The target, an antibiotic biosynthesis monooxygenase from Phyllobacteriaceae: MTQQKQRDWDRAPCAFFWEYKVAPEKAAEFEAFYGASGRWAQLYSRSDAFIRTELFRDPDDPTRYRTGDYWKSRDSFLEFLRDYSDPYDELGAECNEISQERTSAGMLLVEV
The starting binder, a nanobody: EVQLVESGGGLVQAGGSLRLSCVASGITGKLLAMAWYRQPPGNERDWVATIMGGFLDYADSVKGRFTVSRDNAKNTLYLQMNSLEPEDTATYYCWDEFDKIWGQGTLVTVSS

The two are predicted to dock like this:
């Protein structure tokens, strides 16, 4: 990415997408962290630039989930990470105990 | 004062692997917003990979071959480079998005 393209992208509303594989017996615990009202969304909501988290389930495969985390801008998510780095890392460490497979699925510009 | 020091560069044959390190001191945000760039001889500095919180993104040319990771206890960002090609020859730099600072670079030369 060039410096100019990065700056245009940095100010537009965006969403970060993730794909997960979660054992069925861990589904409730996973949703308590990653759901639309889960612990990640609660942490993000300390920033007035956080819009929402969406959680999607594959109706044909109970182990597959997707999430989207919506922000007013990439820059605002960076500022959140700067301001809340300790609780962000602490929550991340708690999530390592869930033993789920996670894959980044892209950052996209969105209409909010 | 923020400092980033890259290491691990060297001469490697095509198909080989290298692991680059970027040791940080005095940084803000615990390596939560970092990137790798590279500058091929006689060319502009090109984006390689980004870590932003738990989000990872890679340039198309390195996807599947390069992996970014971090070790907060050591304040170190890593770039694992596999299946190296002569086109990967460059000086590699780490970038701290919060403090807007570059490391000094480490040279990687991939011979055929």
């Amino acid at each position: 990415m060039t410096q100019q393209k990065q700056r245009d992208w940095d100010r537009a509303p965006c969403a970060f997408f993730w794909e997960y594989k979660v054992a069925p017996e861990k589904a409730a615990e996973f949703e308590a962290f990653y759901g639309a009202s889960g612990r990640w969304a609660q942490l993000y909501s300390r920033s007035d630039a956080f819009i929402r988290t969406e959680l999607f389930r594959d109706p044909d495969d109970p182990t597959r989930y997707r999430t989207g985390d919506y922000w007013k801008s990439r820059d605002s998510f960076l500022e959140f990470l700067r301001d809340y780095s300790d609780p962000y890392d602490e929550l991340g460490a708690e999530c390592n105990e869930i033993s789920q497979e996670r894959t980044s699925a892209g950052m996209l510009l969105v209409e909010v | 004062e923020v400092q980033l020091v890259e290491s691990g560069g060297g001469l490697v044959q095509a198909g080989g692997s290298l692991r680059l390190s970027c040791v940080a001191s005095g940084i803000t945000g615990k390596l939560l917003a970092m990137a790798w760039y590279r500058q091929p001889p006689g060319n502009e500095r090109d984006w390689v990979a980004t870590i932003m919180g738990g989000f990872l993104d890679y340039a198309d040319s390195v996807k599947g071959r390069f992996t970014v990771s971090r070790d907060n206890a050591k304040n170190t960002l890593y770039l694992q480079m596999n299946s190296l090609e002569p086109e990967d020859t460059a000086t590699y730099y780490c970038w701290d998005e919060f403090d807007k600072i570059w490391g000094q670079g480490t040279l990687v030369t991939v011979s055929s």

Where does this nanobody sit? Its modelled site on the target combines a helical face, running from R74 through L78, L81 and R82 to D89, with a strand patch containing F16, W18 and S104 to M107. CDR2 spans both: M52 lies against F16, R74, F77 and L78, while F55 reaches F16, W18, S104, G106 and M107. CDR1 places K30 beside D86, and CDR3 places E97 by R74 and F98 over L78, L81 and R82. Residues are numbered sequentially along each chain, not by an antibody scheme. Everything said here about structure or binding is computed; none of it has been measured.

## T28K/G54A

What happens if CDR1 gains a positive charge at T28K while CDR2 gains a single methyl group at G54A? The design brings a predicted gain, and both replacements enter the template. T28 rests on target R82, but K28 has no lasting contact. A54 keeps the backbone hydrogen bond to Y88 that G54 makes, and adds contact with W18. That small apolar addition may help, though the pair cannot be separated.

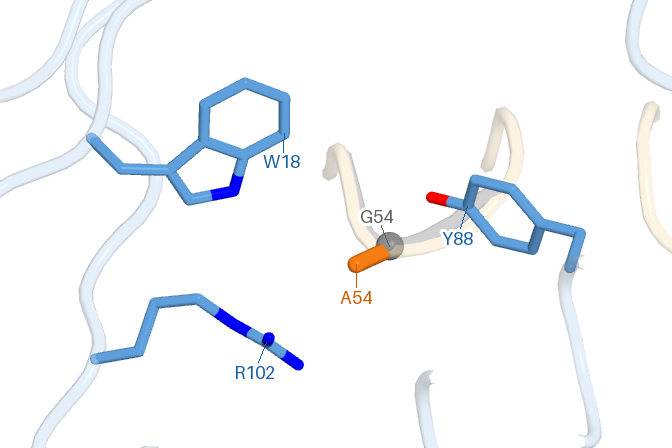
G54A near target W18, Y88 and R102, with the old side chain gray, the new one orange and the target's residues blue. Throughout, dashed lines are the polar contacts of just the one model drawn; the text counts only contacts that most of the models share.

## G53E/E97G

Can a negative charge move from CDR3 to CDR2, with G53E adding one and E97G removing one? The answer is a large predicted loss, so the template stays. In the template, G53 only grazes L81 and Y88, while E97 forms a salt bridge with R74. The new design has no reliable predicted placement, so its contacts cannot be read. Losing the charge partner of R74 may contribute.

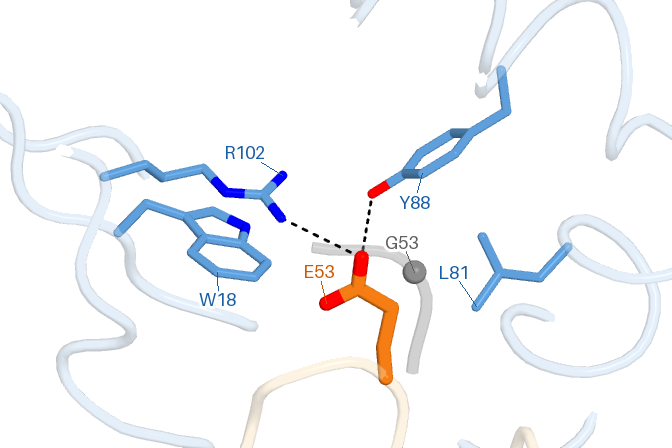
G53E in CDR2, shown with target W18, L81, Y88 and R102.

## L56Y/F98L

Does a larger aromatic at the edge of CDR2, L56Y, combine well with a smaller side chain in CDR3, F98L? It gives a predicted loss, and neither is kept. Y56 actually gains contacts: it touches T103 and S104, and its side chain adds a hydrogen bond to the S104 backbone. L98 keeps its own backbone bond to R82 and touches L78 and R82, but no longer L81. Framework R70 and N72 both lose D89. Those losses may outweigh the gains at Y56.

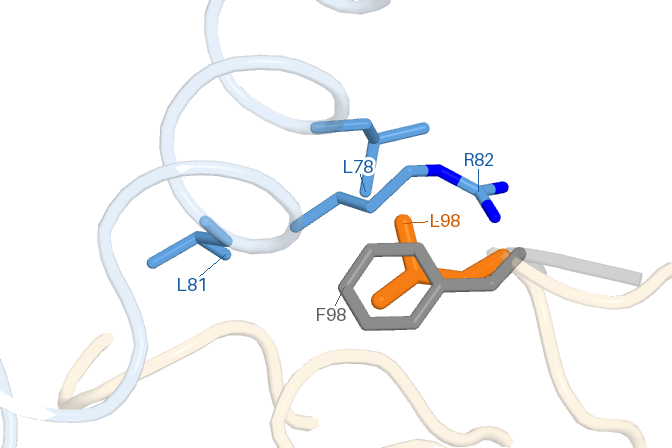
F98L beside target L78, L81 and R82.

## G53P/L56F

What if CDR2 takes a rigid proline at G53P and an aromatic ring at L56F? A large predicted loss follows, and the template is unchanged. L56 had offered S104 a backbone hydrogen bond, with G53 close to L81 and Y88. No dependable arrangement is predicted for the new pair. Proline restricts the backbone, which may disturb the loop, but the contacts cannot show which replacement matters more.

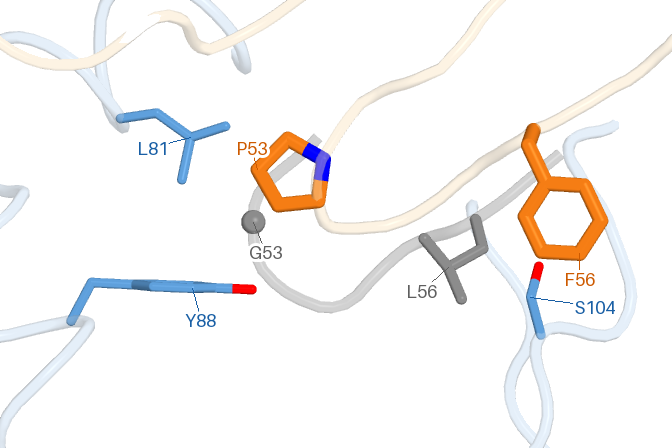
G53P and L56F, drawn with target L81, Y88 and S104.

## M52I/L56I

Would two branched side chains, M52I and L56I, serve CDR2 as well as the originals? No: the predicted loss is large, and both are set aside. M52 touches F16, R74, F77 and L78; I52 reaches only F77 and L78. I56 retains the backbone bond to S104. Elsewhere, R70 and N72 lose D89, and F98 loses its backbone bond to R82. The shorter reach of isoleucine at position 52 is a plausible part of the cause.

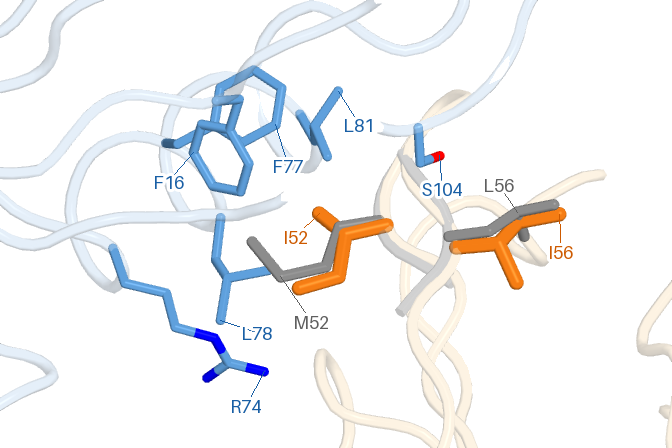
M52I and L56I near target F16, R74, F77, L78, L81 and S104.

## A54V/F55L

Can CDR2 accept more bulk at A54V if F55L takes some away next door? This design suffers a large predicted loss, leaving the template as it was. V54 holds the backbone bond to Y88 but exchanges W18 for R102. F55 spans F16, W18, S104, G106 and M107, whereas L55 touches W18 alone. Losing the broad aromatic surface probably hurts, although the valine may add to the damage.

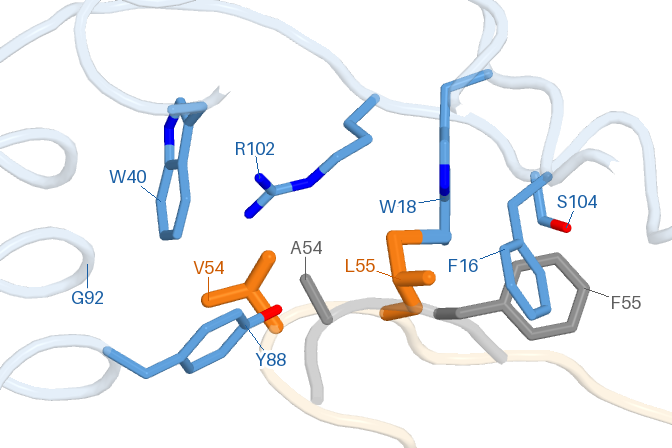
F55L and A54V among target F16, W18, W40, Y88, G92, R102 and S104.

## A33I/F55I

Is isoleucine any better at position 55, with a second one in CDR1 through A33I? The pair, A33I/F55I, brings another large predicted loss and is not carried forward. A33 makes only marginal contact with L78, while F55 covers the strand patch. The new design has no trustworthy predicted placement. Swapping a flat aromatic ring for a smaller branched side chain may again be costly, but A33I is not cleared of blame.

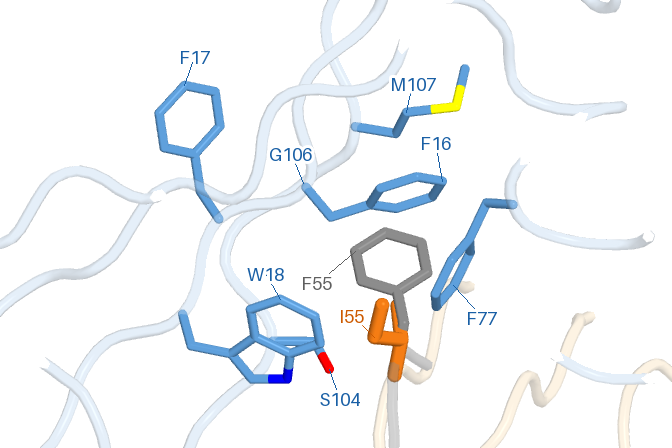
F55I laid onto the earlier design's position, with target F16, F17, W18, F77, S104, G106 and M107.

## T50D/F98Y

Could T50D give R74 a second acidic partner while F98Y adds a hydroxyl in CDR3? The prediction is essentially level, so the template stays. D50 does form a salt bridge with R74. Y98 gains a side-chain hydrogen bond to the backbone of L78, but the backbone bond from position 98 to R82 goes, as does R70's salt bridge with D89. New polar contacts may simply be offset by those lost.

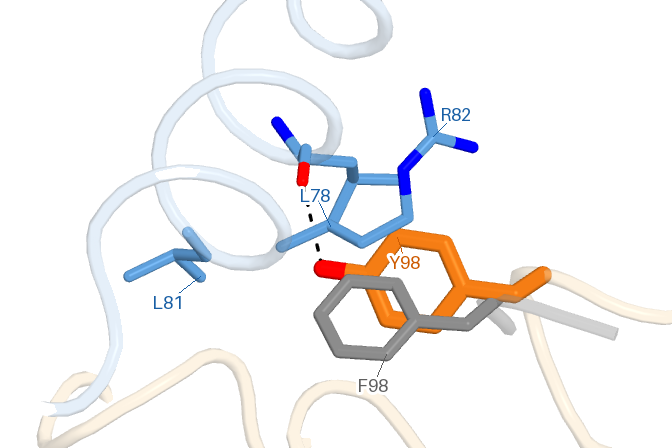
F98Y facing target L78, L81 and R82.

## L32V/M52L/F98H

What do three changes do together: a trimmed CDR1 side chain at L32V, a different apolar one at M52L, and a polar ring at F98H? They give a predicted gain, and all three join the template. V32 moves from S85 and Y88 to L81. L52 keeps F16, F77 and L78, losing only R74. H98 gives up its backbone bond to R82 but gains a side-chain hydrogen bond to the L78 backbone, still touching L78 and R82. Nearby, D99 now pairs with R82. The added polar contacts in CDR3 may help, but no single replacement earns the credit.

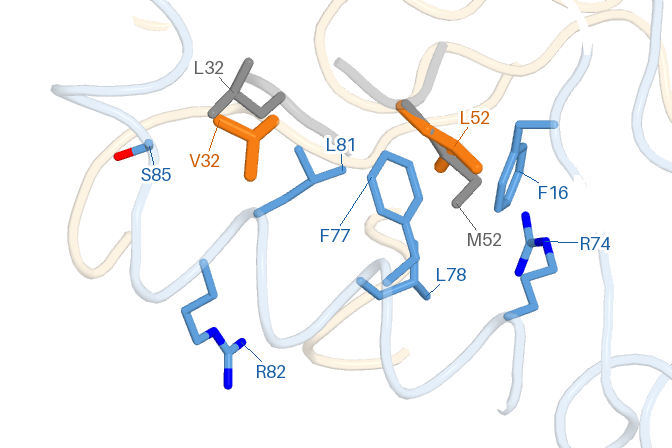
M52L and L32V with target F16, R74, F77, L78, L81, R82 and S85.

## V32A/L52M/G53K

Can a lysine at G53K pay its way while V32A trims CDR1 and L52M restores methionine? The design shows a predicted loss, and the template keeps V32, L52 and G53. K53 looks productive: it touches L81, S85 and Y88, bonds to S85 and forms a salt bridge with D89. Yet A32 loses L81, M52 loses F77, and A54 loses its backbone bond to Y88. The apolar losses may outweigh the new charge pair.

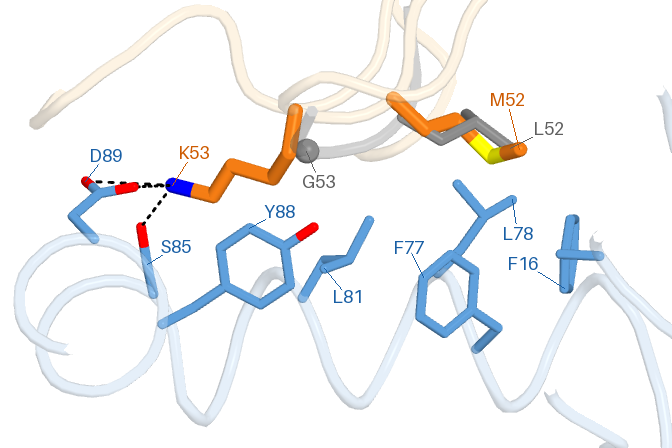
L52M and G53K around target F16, F77, L78, L81, S85, Y88 and D89.

## L52I/A54G/H98Y

What if L52I branches the CDR2 side chain, A54G removes the methyl, and H98Y brings in tyrosine? This is a large predicted loss; none is retained. I52 keeps F77 but loses F16 and L78. G54 has only slight contact and no backbone bond to Y88. Y98 touches L78, E79 and R82 without the histidine's hydrogen bond to the L78 backbone. K100 gains a salt bridge with D10, but the reduced apolar contact at position 52 may cost more.

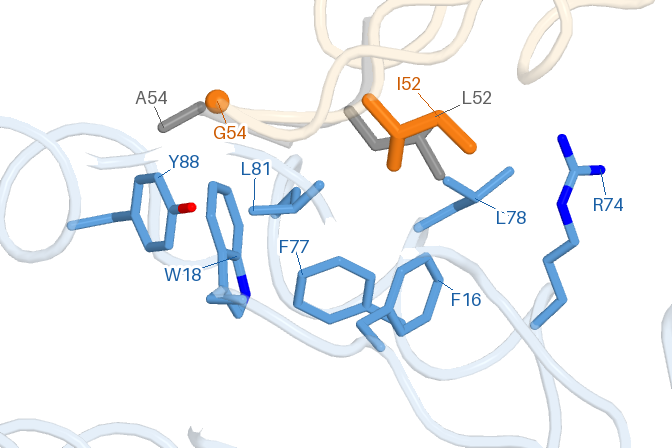
L52I and A54G near target F16, W18, R74, F77, L78, L81 and Y88.

## E97W/D99Y

Can aromatic rings replace two acids in CDR3, through E97W and D99Y? They bring a predicted loss, so both acids stay in the template. E97 pairs with R74 and D99 with R82. W97 touches L78 instead, while Y99 finds no stable partner. Two charge pairs with target arginines disappear for one apolar contact, a likely reason for the decline.

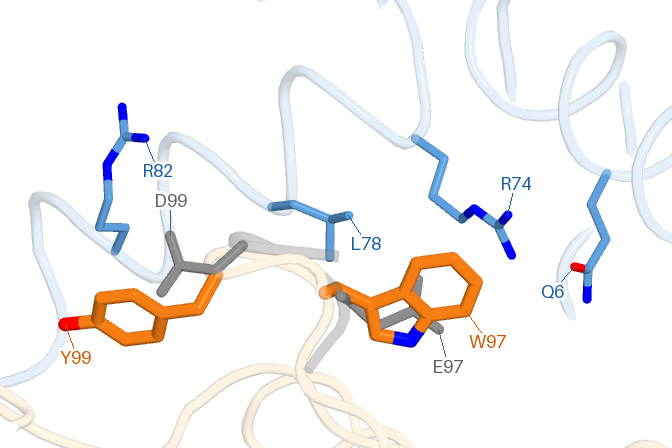
E97W and D99Y beside target Q6, R74, L78 and R82.

## L56T/D57E

Would a small polar side chain at L56T suit the strand edge, with D57E lengthening the neighboring acid? The design earns a predicted gain, and both replacements enter the template. T56 preserves the backbone bond to S104 and adds a side-chain hydrogen bond to the same residue. E57 merely skims G106 and M107, where D57 had no lasting contact. Threonine's hydroxyl plausibly helps beside a serine, though E57 came with it.

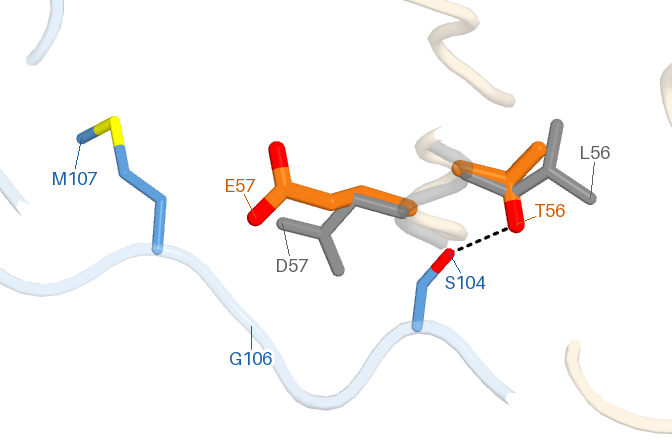
L56T and D57E at target S104, G106 and M107.

## G53H/F55G/E97W

How much can change at once, with G53H adding a ring, F55G removing one, and E97W replacing an acid? The result is a large predicted loss, and the template holds. At stake are F55's broad contact with the strand patch and E97's salt bridge with R74. No reliable placement is predicted for the variant. Removing the whole side chain at F55 may be especially costly, but the three effects remain tangled.

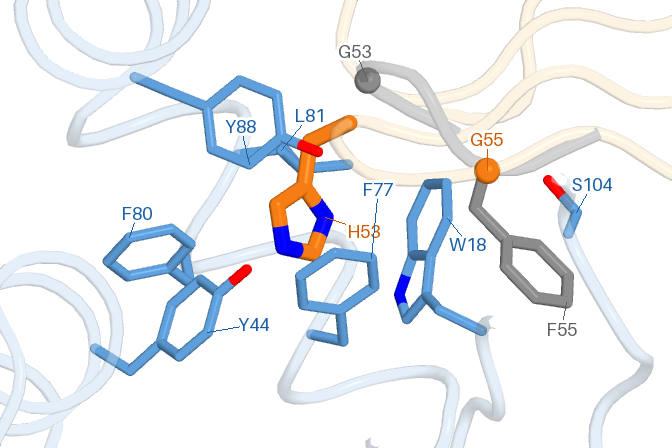
F55G and G53H laid onto the earlier design's position, with target W18, Y44, F77, F80, L81, Y88 and S104.

## E97D/H98Y

If the charge is kept but shortened at E97D, can H98Y work beside it? The answer is a predicted loss, and the template keeps E97 and H98. D97 still pairs with R74 and also touches L78. Y98 touches L78, E79 and R82, but loses L81 and the side-chain hydrogen bond to the L78 backbone. L52 also loses F77. The missing hydrogen bond may matter, since the charge pair survives.

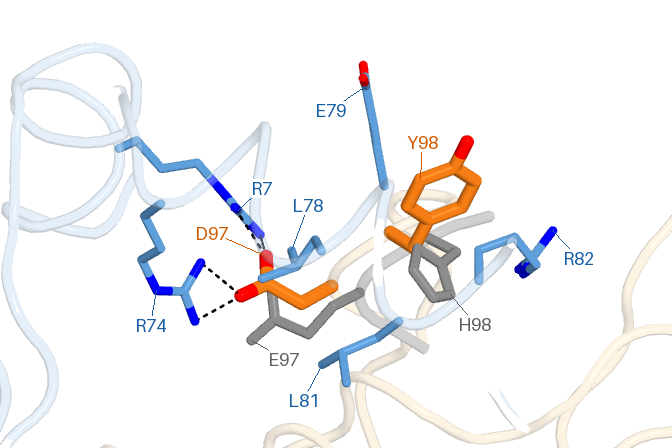
H98Y and E97D with target R7, R74, L78, E79, L81 and R82.

## K30H/T50R

Can histidine stand in for lysine at K30H while T50R adds a positive charge in CDR2? This yields a large predicted loss; neither is adopted. K30 has a salt bridge with D86. H30 touches S85 and D86 and hydrogen-bonds to D86 and D89, so it is hardly idle. R50, however, sits near R74, and repulsion between like charges may explain part of the loss.

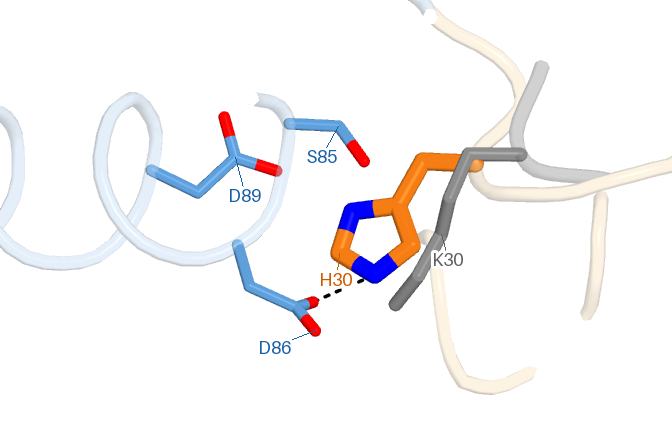
K30H beside target S85, D86 and D89.

## L52G/G53R

What if the apolar side chain disappears at L52G and a long positive one appears next door at G53R? The predicted loss is large, and the template is unchanged. R53 bonds to S85 and forms a salt bridge with D89, but G52 gives up F16, F77 and L78. The binder shifts on the target, and F55 loses S104 and G106. Losing the apolar anchor may outweigh the new polar contacts.

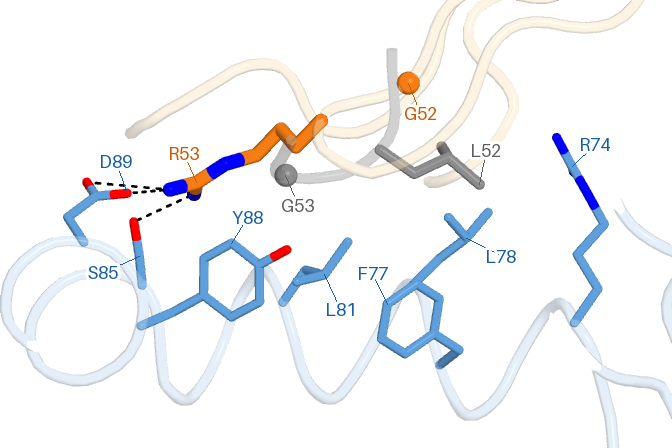
L52G and G53R near target R74, F77, L78, L81, S85, Y88 and D89.

## G53W/E57M

Is there room for a large ring at G53W, with E57M making CDR2 less charged? The design takes a large predicted loss, so G53 and E57 remain. Both had only slight contacts, G53 with L81 and Y88, E57 with G106 and M107. The variant has no dependable predicted placement. Tryptophan's bulk may be hard to accommodate, but the contacts do not settle the matter.

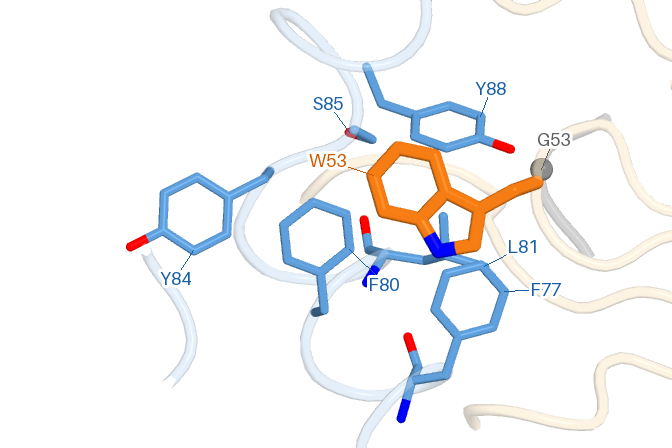
G53W laid onto the earlier design's position, with target F77, F80, L81, Y84, S85 and Y88.

## V32L/T50I/F55S

Can leucine return at V32L while T50I adds an apolar side chain and F55S installs a small polar one? The outcome is a large predicted loss, and nothing is carried forward. L32 gains S85 and Y88 while keeping L81. I50 has no stable contact, and S55 keeps only W18. The binder shifts, and T56 loses both bonds to S104. Losing the aromatic surface at F55 is a plausible cause.

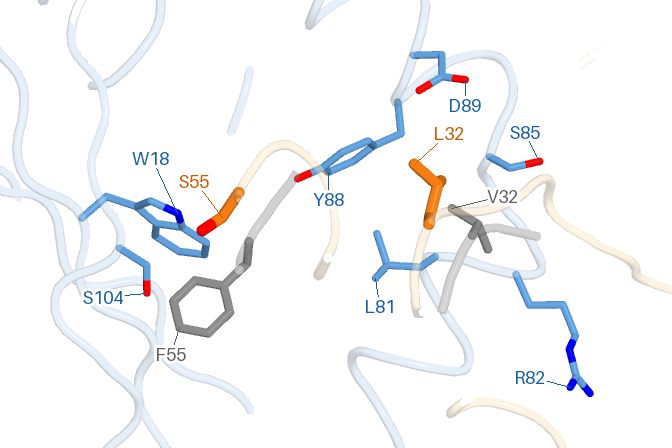
F55S and V32L among target W18, L81, R82, S85, Y88, D89 and S104.

## The design that remains

Which design stands at the end? It is the template set by L56T/D57E, which also carries T28K, G54A, L32V, M52L and F98H. Compared with the start, it shows a large predicted gain.

The final binder: EVQLVESGGGLVQAGGSLRLSCVASGIKGKLVAMAWYRQPPGNERDWVATILGAFTEYADSVKGRFTVSRDNAKNTLYLQMNSLEPEDTATYYCWDEHDKIWGQGTLVTVSS

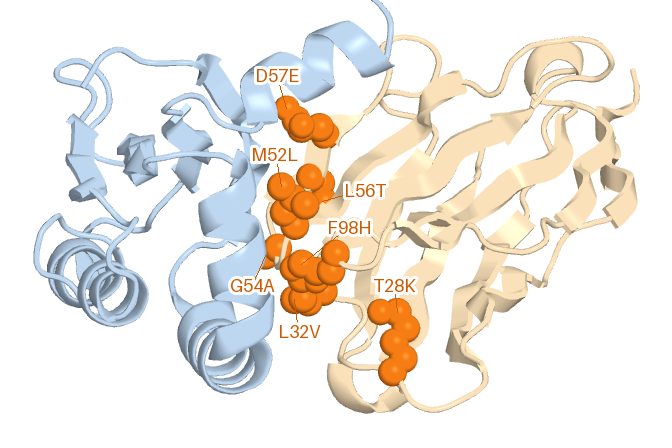
The whole final complex, with the target pale blue, the binder pale orange, and the side chains that differ from the start shown as orange spheres.

## What this target wants from a binder

What do the predictions favor? First, an aromatic anchor at F55 against the strand patch: leucine, isoleucine, glycine and serine all accompany large losses, though always alongside other changes. Next to it, they favor a flexible apolar side chain at position 52, facing F16, F77 and L78. Leucine belongs to the best design and methionine to the start; isoleucine and glycine fare badly in their combinations.

Around these anchors, small details count. Alanine at 54 appears in a gain, while valine and a return to glycine appear in losses. Threonine at 56 suits S104 better than the bulkier side chains tried, as far as paired changes can show. G53 is best left alone: every replacement there joins a loss, even when lysine or arginine reaches D89.

Charge should match the target. Keep K30 facing D86, E97 facing R74 and D99 facing R82, and avoid a positive charge at position 50 near R74. At 98, histidine is favored over tyrosine, which twice accompanies a loss when it replaces histidine. V32 belongs to the best design, but its separate value is unresolved, as are those of K28 and E57.